# Fitting a nanobody to a greasy helical surface

An exposed patch of leucine, phenylalanine and methionine poses a problem of fit: a binder has to cover the nonpolar surface while accommodating the lysines and polar groups around it. The target here, an SCP2 domain-containing protein from Acidithiobacillus thiooxidans, presented such a site, mostly on helices. All structures and binding effects below were inferred by computation, and none was measured.

Target sequence: MDRFLSIPWMEAYAAHCSADESLAVALKGFNASIEYGWLDKDHPNIYLTLVNGLPQDISETPPQKALLRVHASQETWMRIHQRELSGKKAFLTQELQFRGSMLTLLKYMDPFNTTFRRMGDIPATF

Starting nanobody: QVQLQESGGGLVQAGGSLRLSCAASGNSFDLLLLGWYRQAPGKEREFVAAITIGGTAYYADSVKGRFTISRDNAKNTVYLQMNSLKPEDTAVYYCASVGSGYWGQGTQVTVSS

Modelled complex:
């Protein structure tokens, strides 16, 4: 069992999401890197780079590409992982802090919400 | 820089209605999703409703069916129509640019029994 948002955890998570056919269709056209981070922990940020909605790279090094940033406290990440709080609700309540193109976020809101739900399918330590 | 100014708060009897307004100005990318939040004394600020520039609305479960959010993009103004008000709706209501971290100063809504 890997730490939430570690490289090995993210590798399993990205593979799991890319196997979801309806999610792959919904993310067609999405080209950016997503920074996942912590508001209250000293863990490195993790970067998932998607090209046409498919995972191309996972790194702890910031990429030189367009970037969407999502940060939350450990408590908020645990609630999302346990499916007690959806990603959409976490964003609307501002428990999930977003930085980046709001136009892109709104365009892909539904598939992003699904990706947050899928985090609970991959066991994690915190 | 985003500026948000609420108006329309006041005292109303339970079962009554109020309409809140929020005049917004600033960078267009910071105004794509505007919303209303509220904070009652001794409680945490909670989400009420939000609306995209395209007109898609989101509501908290506690207000769905009673409150309606709308916006006039020509005036950069967001409205919250609050019907069937309950004493539990008593709070300071804040307008916000959701995801951008800008907040108005708030307007008091008091619902008397």
């Amino acid at each position: 069992m890997d730490r939430f948002l570690s490289i090995p955890w993210m590798e399993a998570y990205a593979a799991h999401c890319s196997a979801d056919e309806s999610l792959a269709v919904a993310l067609k056209g999405f080209n950016a890197s997503i920074e996942y981070g912590w508001l209250d922990k000293d863990h490195p940020n993790i970067y998932l780079t998607l090209v046409n909605g498919l995972p191309q790279d996972i790194s702890e090094t910031p990429p030189q590409k367009a970037l969407l940033r999502v940060h939350a406290s450990q408590e908020t990440w645990m609630r999302i992982h346990q499916r007690e709080l959806s990603g959409k609700k976490a964003f609307l309540t501002q428990e999930l802090q977003f930085r980046g193109s709001m136009l892109t976020l709104l365009k892909y809101m539904d598939p992003f919400n699904t990706t947050f739900r899928r985090m609970g399918d991959i066991p994690a330590t915190f | 820089q985003v500026q948000l100014q609420e108006s329309g708060g006041g005292l109303v009897q339970a079962g009554g209605s109020l309409r809140l307004s929020c005049a917004a100005s600033g960078n267009s990318f910071d105004l794509l999703l505007l919303g209303w939040y509220r904070q009652a004394p001794g409680k945490e600020r909670e989400f009420v409703a939000a609306i995209t520039i395209g007109g898609t609305a989101y509501y908290a479960d506690s207000v769905k069916g009673r409150f309606t959010i709308s916006r006039d993009n020509a005036k950069n103004t967001v409205y919250l129509q609050m019907n069937s008000l309950k004493p539990e709706d008593t709070a300071v209501y804040y307008c916000a640019s959701v995801g951008s971290g800008y907040w108005g100063q708030g307007t008091q809504v008091t619902v008397s029994s």

Numbering runs sequentially along each chain and follows no antibody scheme. In the starting model, the binder's recognition loops (CDRs) covered the patch. Leu32 and Leu33 of CDR1 met target Met102, Leu103 and Phe91; Thr52 and Tyr58 of CDR2 met target Leu106, Lys88 and Leu92; and Val98 of CDR3 met target Phe91. From the binder's framework, Tyr37 and Phe47 engaged target Leu92, Trp103 lay against target Gln94, and Asp61 formed a salt bridge with target Lys89.

## Round 1: L33R and T52Y

L33R with T52Y was predicted to render the binder far less potent. Binder Leu33 had rested against target Phe91, and Thr52 against target Leu106, but the variant could not be placed reliably. Burying arginine's charge was a plausible cost, although the pairing obscured each substitution's share.

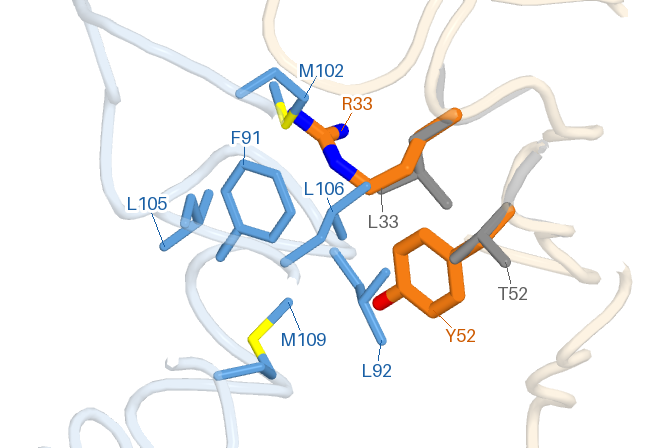
L33R and T52Y overlaid on the earlier pose near target Phe91 and Leu106, with old side chains gray, new ones orange and target residues blue. These views use one predicted model apiece and draw its polar contacts as dashes; the discussion ignores those that don't recur across predictions.

## Round 2: G99A

The G99A variant looked, in the model, like a far worse binder than the best design so far. Gly99 of CDR3 had grazed target Phe91, Phe98 and Met102, and alanine left no dependable binding geometry. Glycine lacks a side chain, so it may have allowed a close approach or an unusual backbone bend.

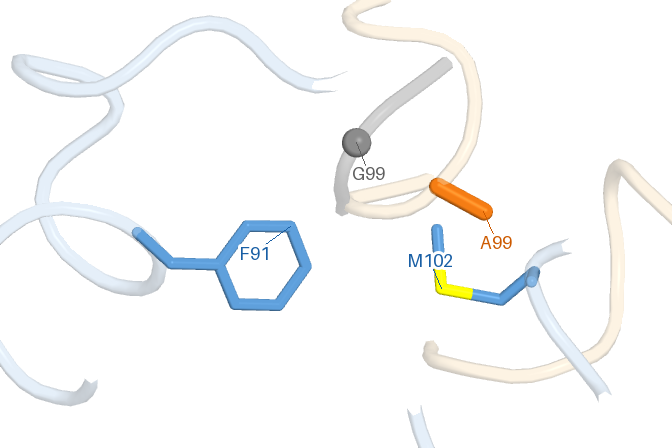
G99A overlaid on the earlier pose beside target Phe91 and Met102.

## Round 3: V98M and G99I

Once V98M and G99I were made, the binder was expected to grip far more loosely. Binder Val98 had leaned on target Phe91, while the new contacts were uncertain. Losing the glycine could have sufficed, so methionine could not be judged.

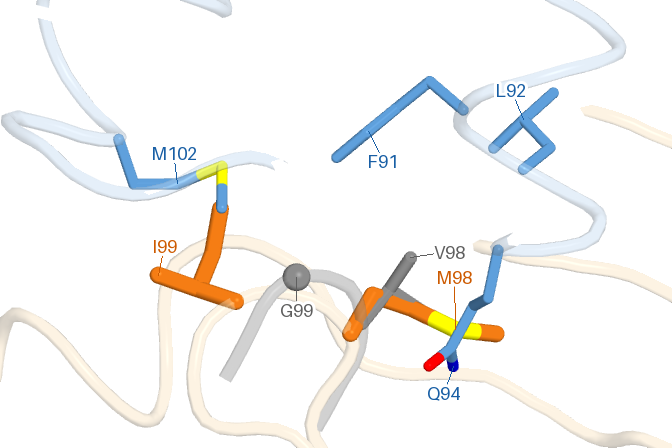
V98M and G99I overlaid on the earlier pose near target Phe91, Gln94 and Met102.

## Round 4: G99Y

Due to G99Y, the predicted interaction was severely undermined. An aromatic ring might seem a natural partner for target Phe91 and Phe98, yet no convincing complex emerged. The light contacts of binder Gly99 apparently did not signal a cavity to fill.

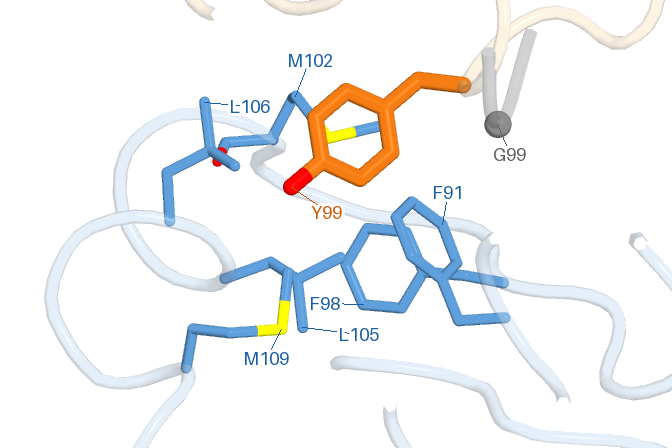
G99Y overlaid on the earlier pose among target Phe91, Phe98 and Met102.

## Round 5: L32K and T52F

L32K with T52F left the binder much less potent in the calculation. Binder Leu32 had touched target Met102 and Leu103, and Thr52 target Leu106; their replacements had no trustworthy placement. Either charge beside nonpolar groups or phenylalanine's bulk could have been responsible.

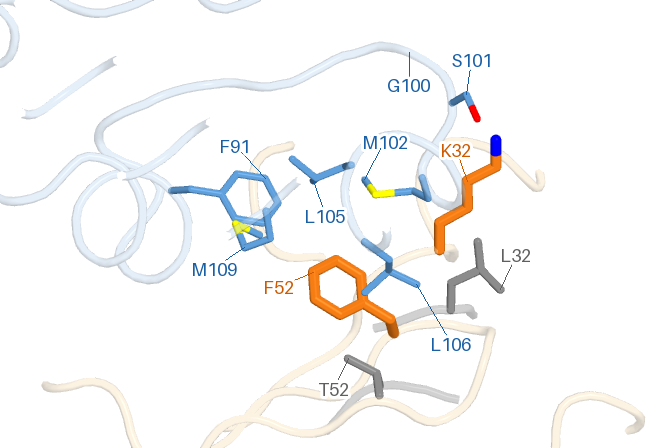
L32K and T52F with target Phe91, Met102 and Leu106.

## Round 6: L32F and G99Y

The variant carrying L32F and G99Y was modelled as a far worse binder. Rings replaced two binder residues near target Met102, and the docking became uncertain. Since G99Y had done similar damage alone, little could be learned about Phe32.

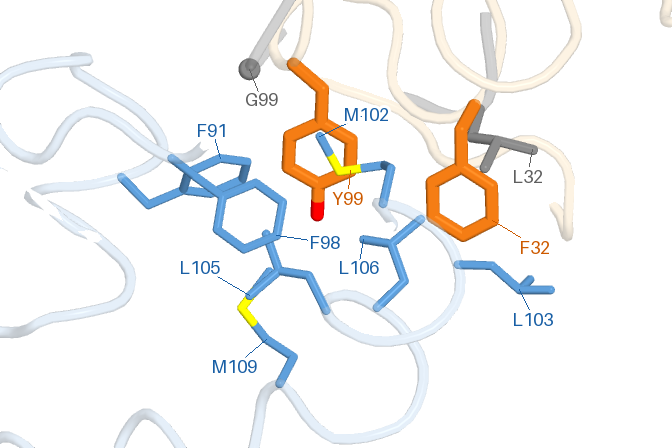
L32F and G99Y overlaid on the earlier pose near target Phe91, Met102 and Leu103.

## Round 7: T52R

With T52R in place, the computed grip was far looser. The contact between binder Thr52 and target Leu106 gave way to no reliable arrangement. Arginine's length, its positive charge or both probably suited this spot poorly.

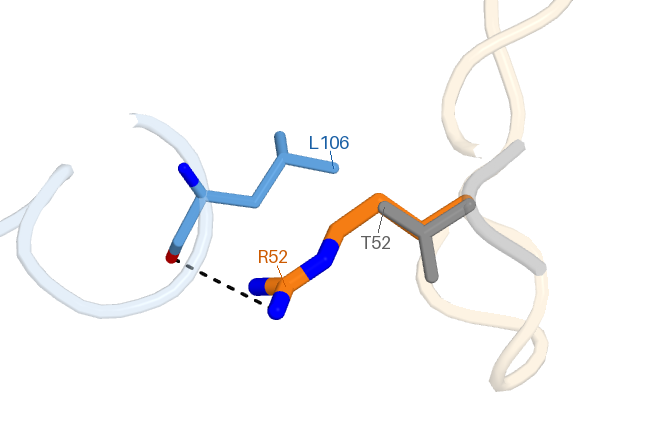
T52R beside target Leu106.

## Round 8: L33K

L33K greatly undermined the modelled interaction. Binder Leu33 had covered target Phe91, whereas the lysine variant found no settled position. As with arginine here, the likely penalty was stripping water from a charge that had no partner.

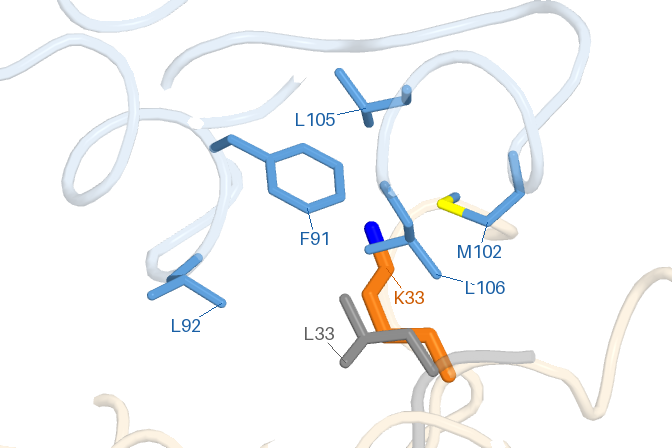
L33K overlaid on the earlier pose near target Phe91, Met102 and Leu106.

## Round 9: F29Y and T52D

F29Y with T52D was predicted to render the binder more potent, and this variant replaced the starting sequence as the best design so far. In CDR1, Phe29 had brushed target Met102, while Tyr29 made no lasting contact. Binder Asp52 lay against target Leu106 as threonine had, so the contacts did not explain the gain.

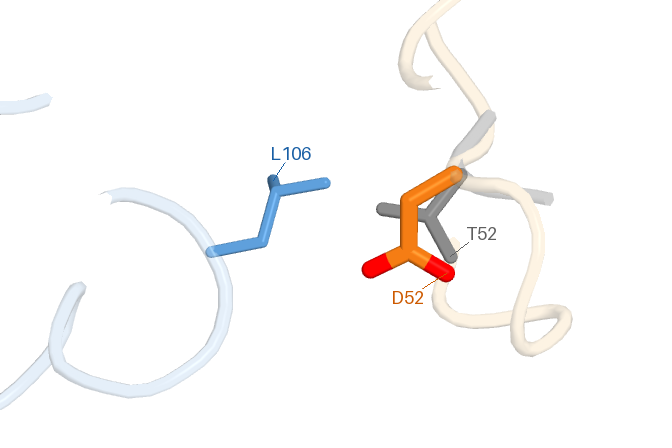
T52D beside target Leu106.

## Round 10: D52T

The D52T variant looked computationally like a worse binder than the best design so far. Both side chains touched target Leu106, but because binder Tyr29 stayed, this reversal isolated an advantage for aspartate. Its negative charge may have complemented the lysine-bearing site, although no salt bridge from it appeared.

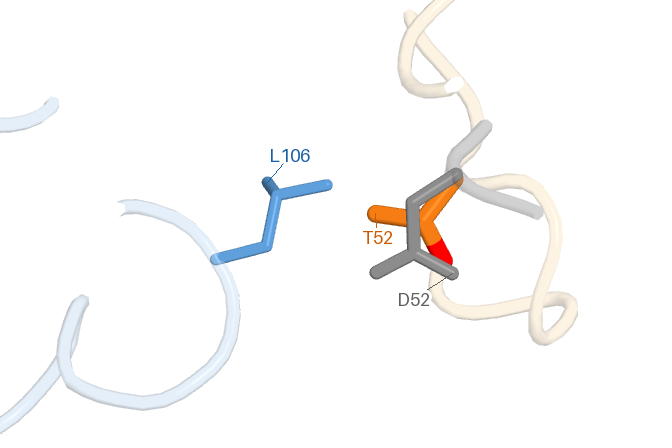
D52T beside target Leu106.

## Round 11: Y29E and A57T

Once Y29E and A57T were made, the binder was expected to grip more tightly, and both were kept. Unlike tyrosine, binder Glu29 reached target Ser101 and Met102 and hydrogen-bonded to the Met102 backbone. Binder Trp103 also regained contact with target Gln94.

Position 57 in CDR2 made no persistent contact before or after. Carboxylates are good acceptors for backbone NH groups, which made Glu29 the likelier contributor, though it was never tested alone.

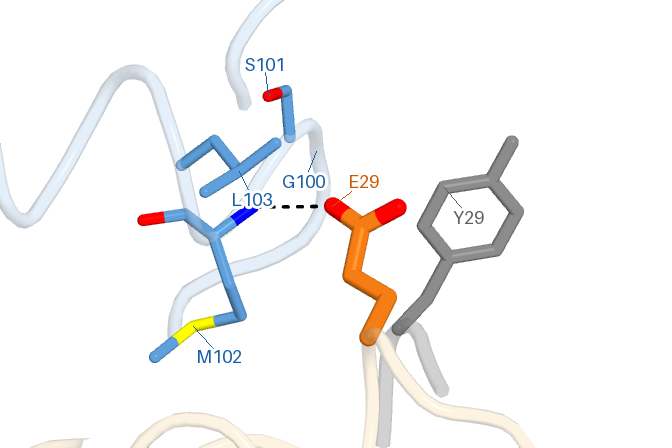
Y29E with target Ser101, Met102 and Leu103.

## Round 12: V98I and G99S

Due to V98I and G99S, the computed interaction was weakened. Binder Ile98 kept valine's contact with target Phe91, and Ser99 pressed against target Met102. However, binder Glu29 lost its backbone hydrogen bond and Phe47 its contact with target Thr93, suggesting that added bulk in CDR3 shifted the wider interface.

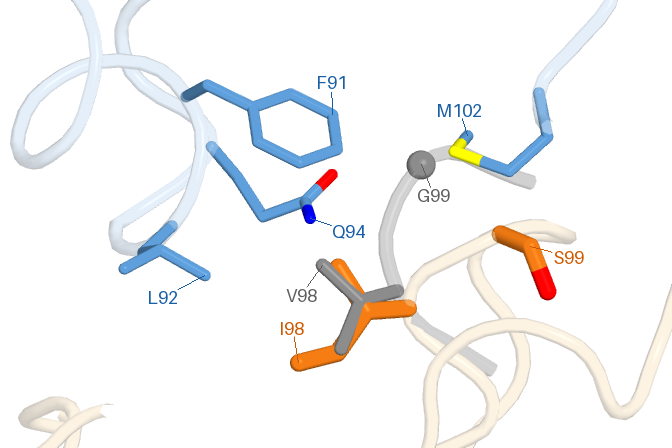
V98I and G99S near target Phe91, Gln94 and Met102.

## Round 13: G99A

G99A, retried on the newer design, rendered the binder less potent in the prediction. Binder Ala99 met target Met102, whereas glycine had skimmed target Phe91 and Phe98. The new contact apparently failed to repay the loss of glycine's compactness or flexibility.

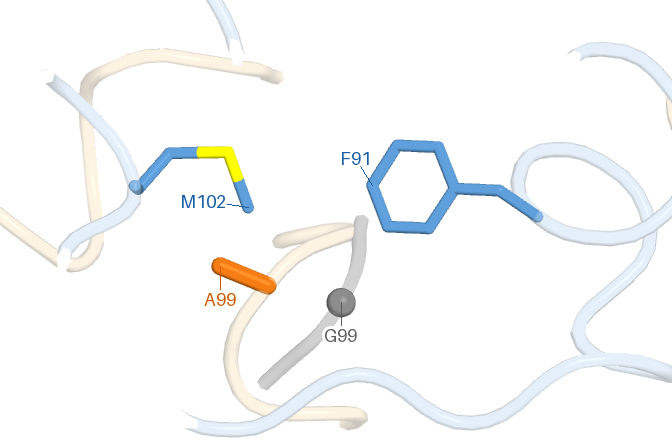
G99A beside target Phe91 and Met102.

## Round 14: G99V

The G99V variant was predicted to bind far worse than the best design so far. With valine replacing the glycine near target Phe91 and Phe98, no credible complex formed. A branched side chain presumably aggravated the problem seen with alanine.

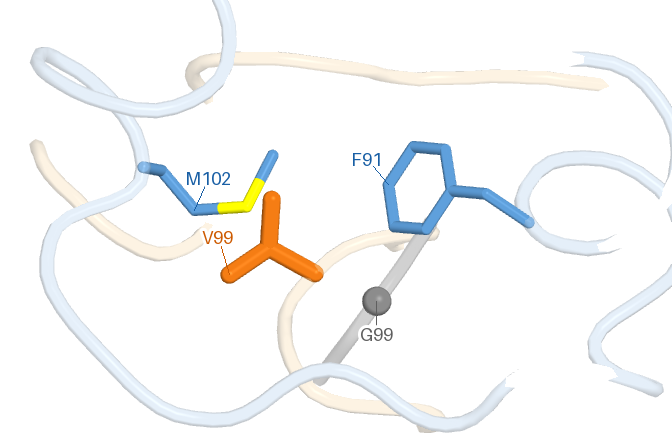
G99V overlaid on the earlier pose beside target Phe91 and Met102.

## Round 15: L32I and D52Y

After L32I and D52Y, the modelled grip was much looser. Binder Ile32 still met target Met102 and Leu103, and Tyr52 still met target Leu106. These unchanged partners offered no explanation for the loss.

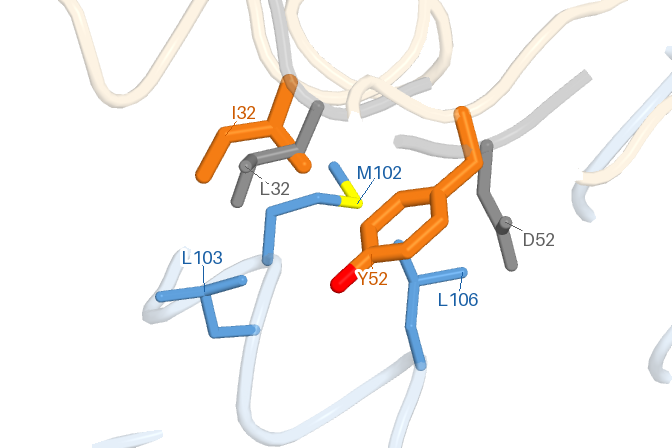
L32I and D52Y with target Met102, Leu103 and Leu106.

## Round 16: D52Y

Due to D52Y alone, the predicted interaction was badly undermined. Contact with target Leu106 persisted, so added bulk or lost charge was a likelier cause than a missing contact. Tyrosine could therefore have accounted for the previous round without any harm from binder Ile32.

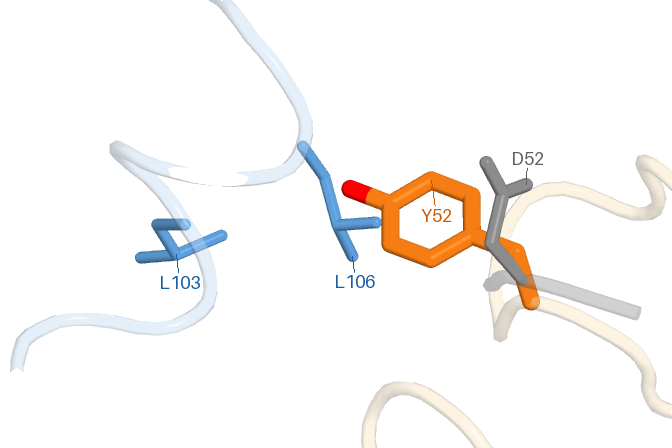
D52Y beside target Leu103 and Leu106.

## Round 17: Y58M and G99I

Y58M with G99I was computed to make the binder far less potent. Binder Tyr58 had lain across target Lys88 and Leu92, but the variant's position was unresolved. Replacing Gly99 again supplied a possible cause, leaving methionine's effect unknown.

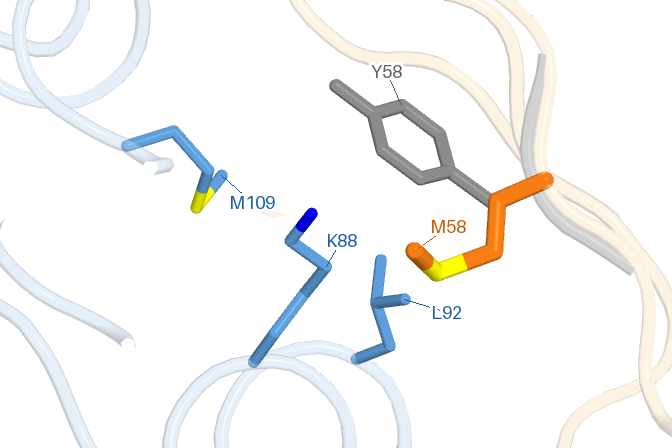
Y58M overlaid on the earlier pose near target Lys88 and Leu92.

## Round 18: L32A

The L32A variant looked, by prediction, like a better binder than the best design so far, and it was kept. Binder Ala32 retained leucine's partners, target Met102 and Leu103. Meanwhile, binder Glu29 gained contact with target Leu103, and binder Leu33 with target Leu106. The smaller side chain plausibly let its neighbours settle closer.

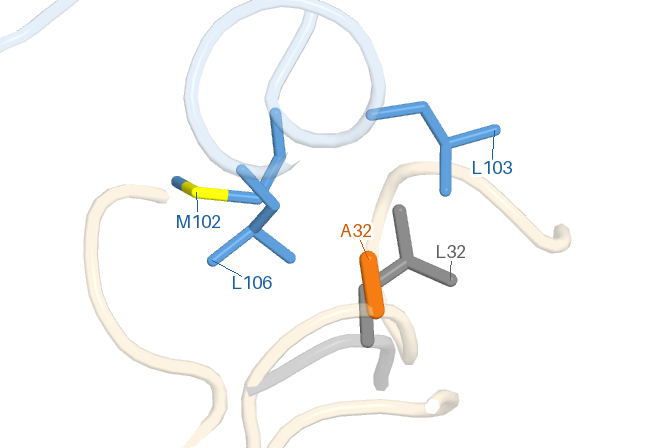
L32A with target Met102, Leu103 and Leu106.

## The resulting design

The best design overall came from round 18 and carried F29E, L32A, T52D and A57T relative to the start. Its predicted binding was far better than the starting nanobody's, and its interface was modelled with confidence.

Final sequence: QVQLQESGGGLVQAGGSLRLSCAASGNSEDLALLGWYRQAPGKEREFVAAIDIGGTTYYADSVKGRFTISRDNAKNTVYLQMNSLKPEDTAVYYCASVGSGYWGQGTQVTVSS

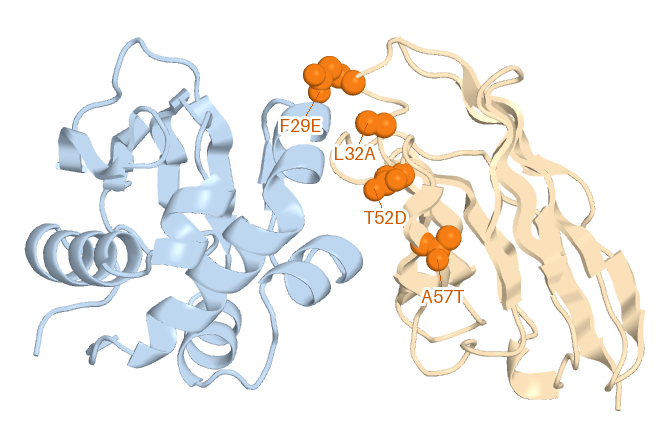
The whole final complex, with the target pale blue, the binder pale orange and side chains that differ from the start as orange spheres.

## What this target wants from a binder

The predictions favored a nonpolar core, with binder Leu33 against target Phe91, Met102 and Leu106, and binder Val98 against target Phe91. Aromatic binder residues surrounded it: Phe47 and Tyr58 covered target Leu92, Tyr37 hydrogen-bonded to that residue's backbone, and Trp103 met target Gln94. None of these aromatics was varied alone, so their value was inferred from contacts.

Beside that core, the models preferred small binder residues, with alanine over leucine at 32 and glycine over every replacement at 99. They also favored aspartate at 52 and, less certainly, glutamate at 29, which in the final model hydrogen-bonded to target Ser101 and the backbones of Met102 and Leu103. Binder Thr57 had no demonstrated role.

The predictions argued against positive charge at binder position 33, long or aromatic side chains at 52, and any added bulk at 99. On this greasy surface, they favored a close fit and well-placed acidic groups over larger hydrophobic side chains.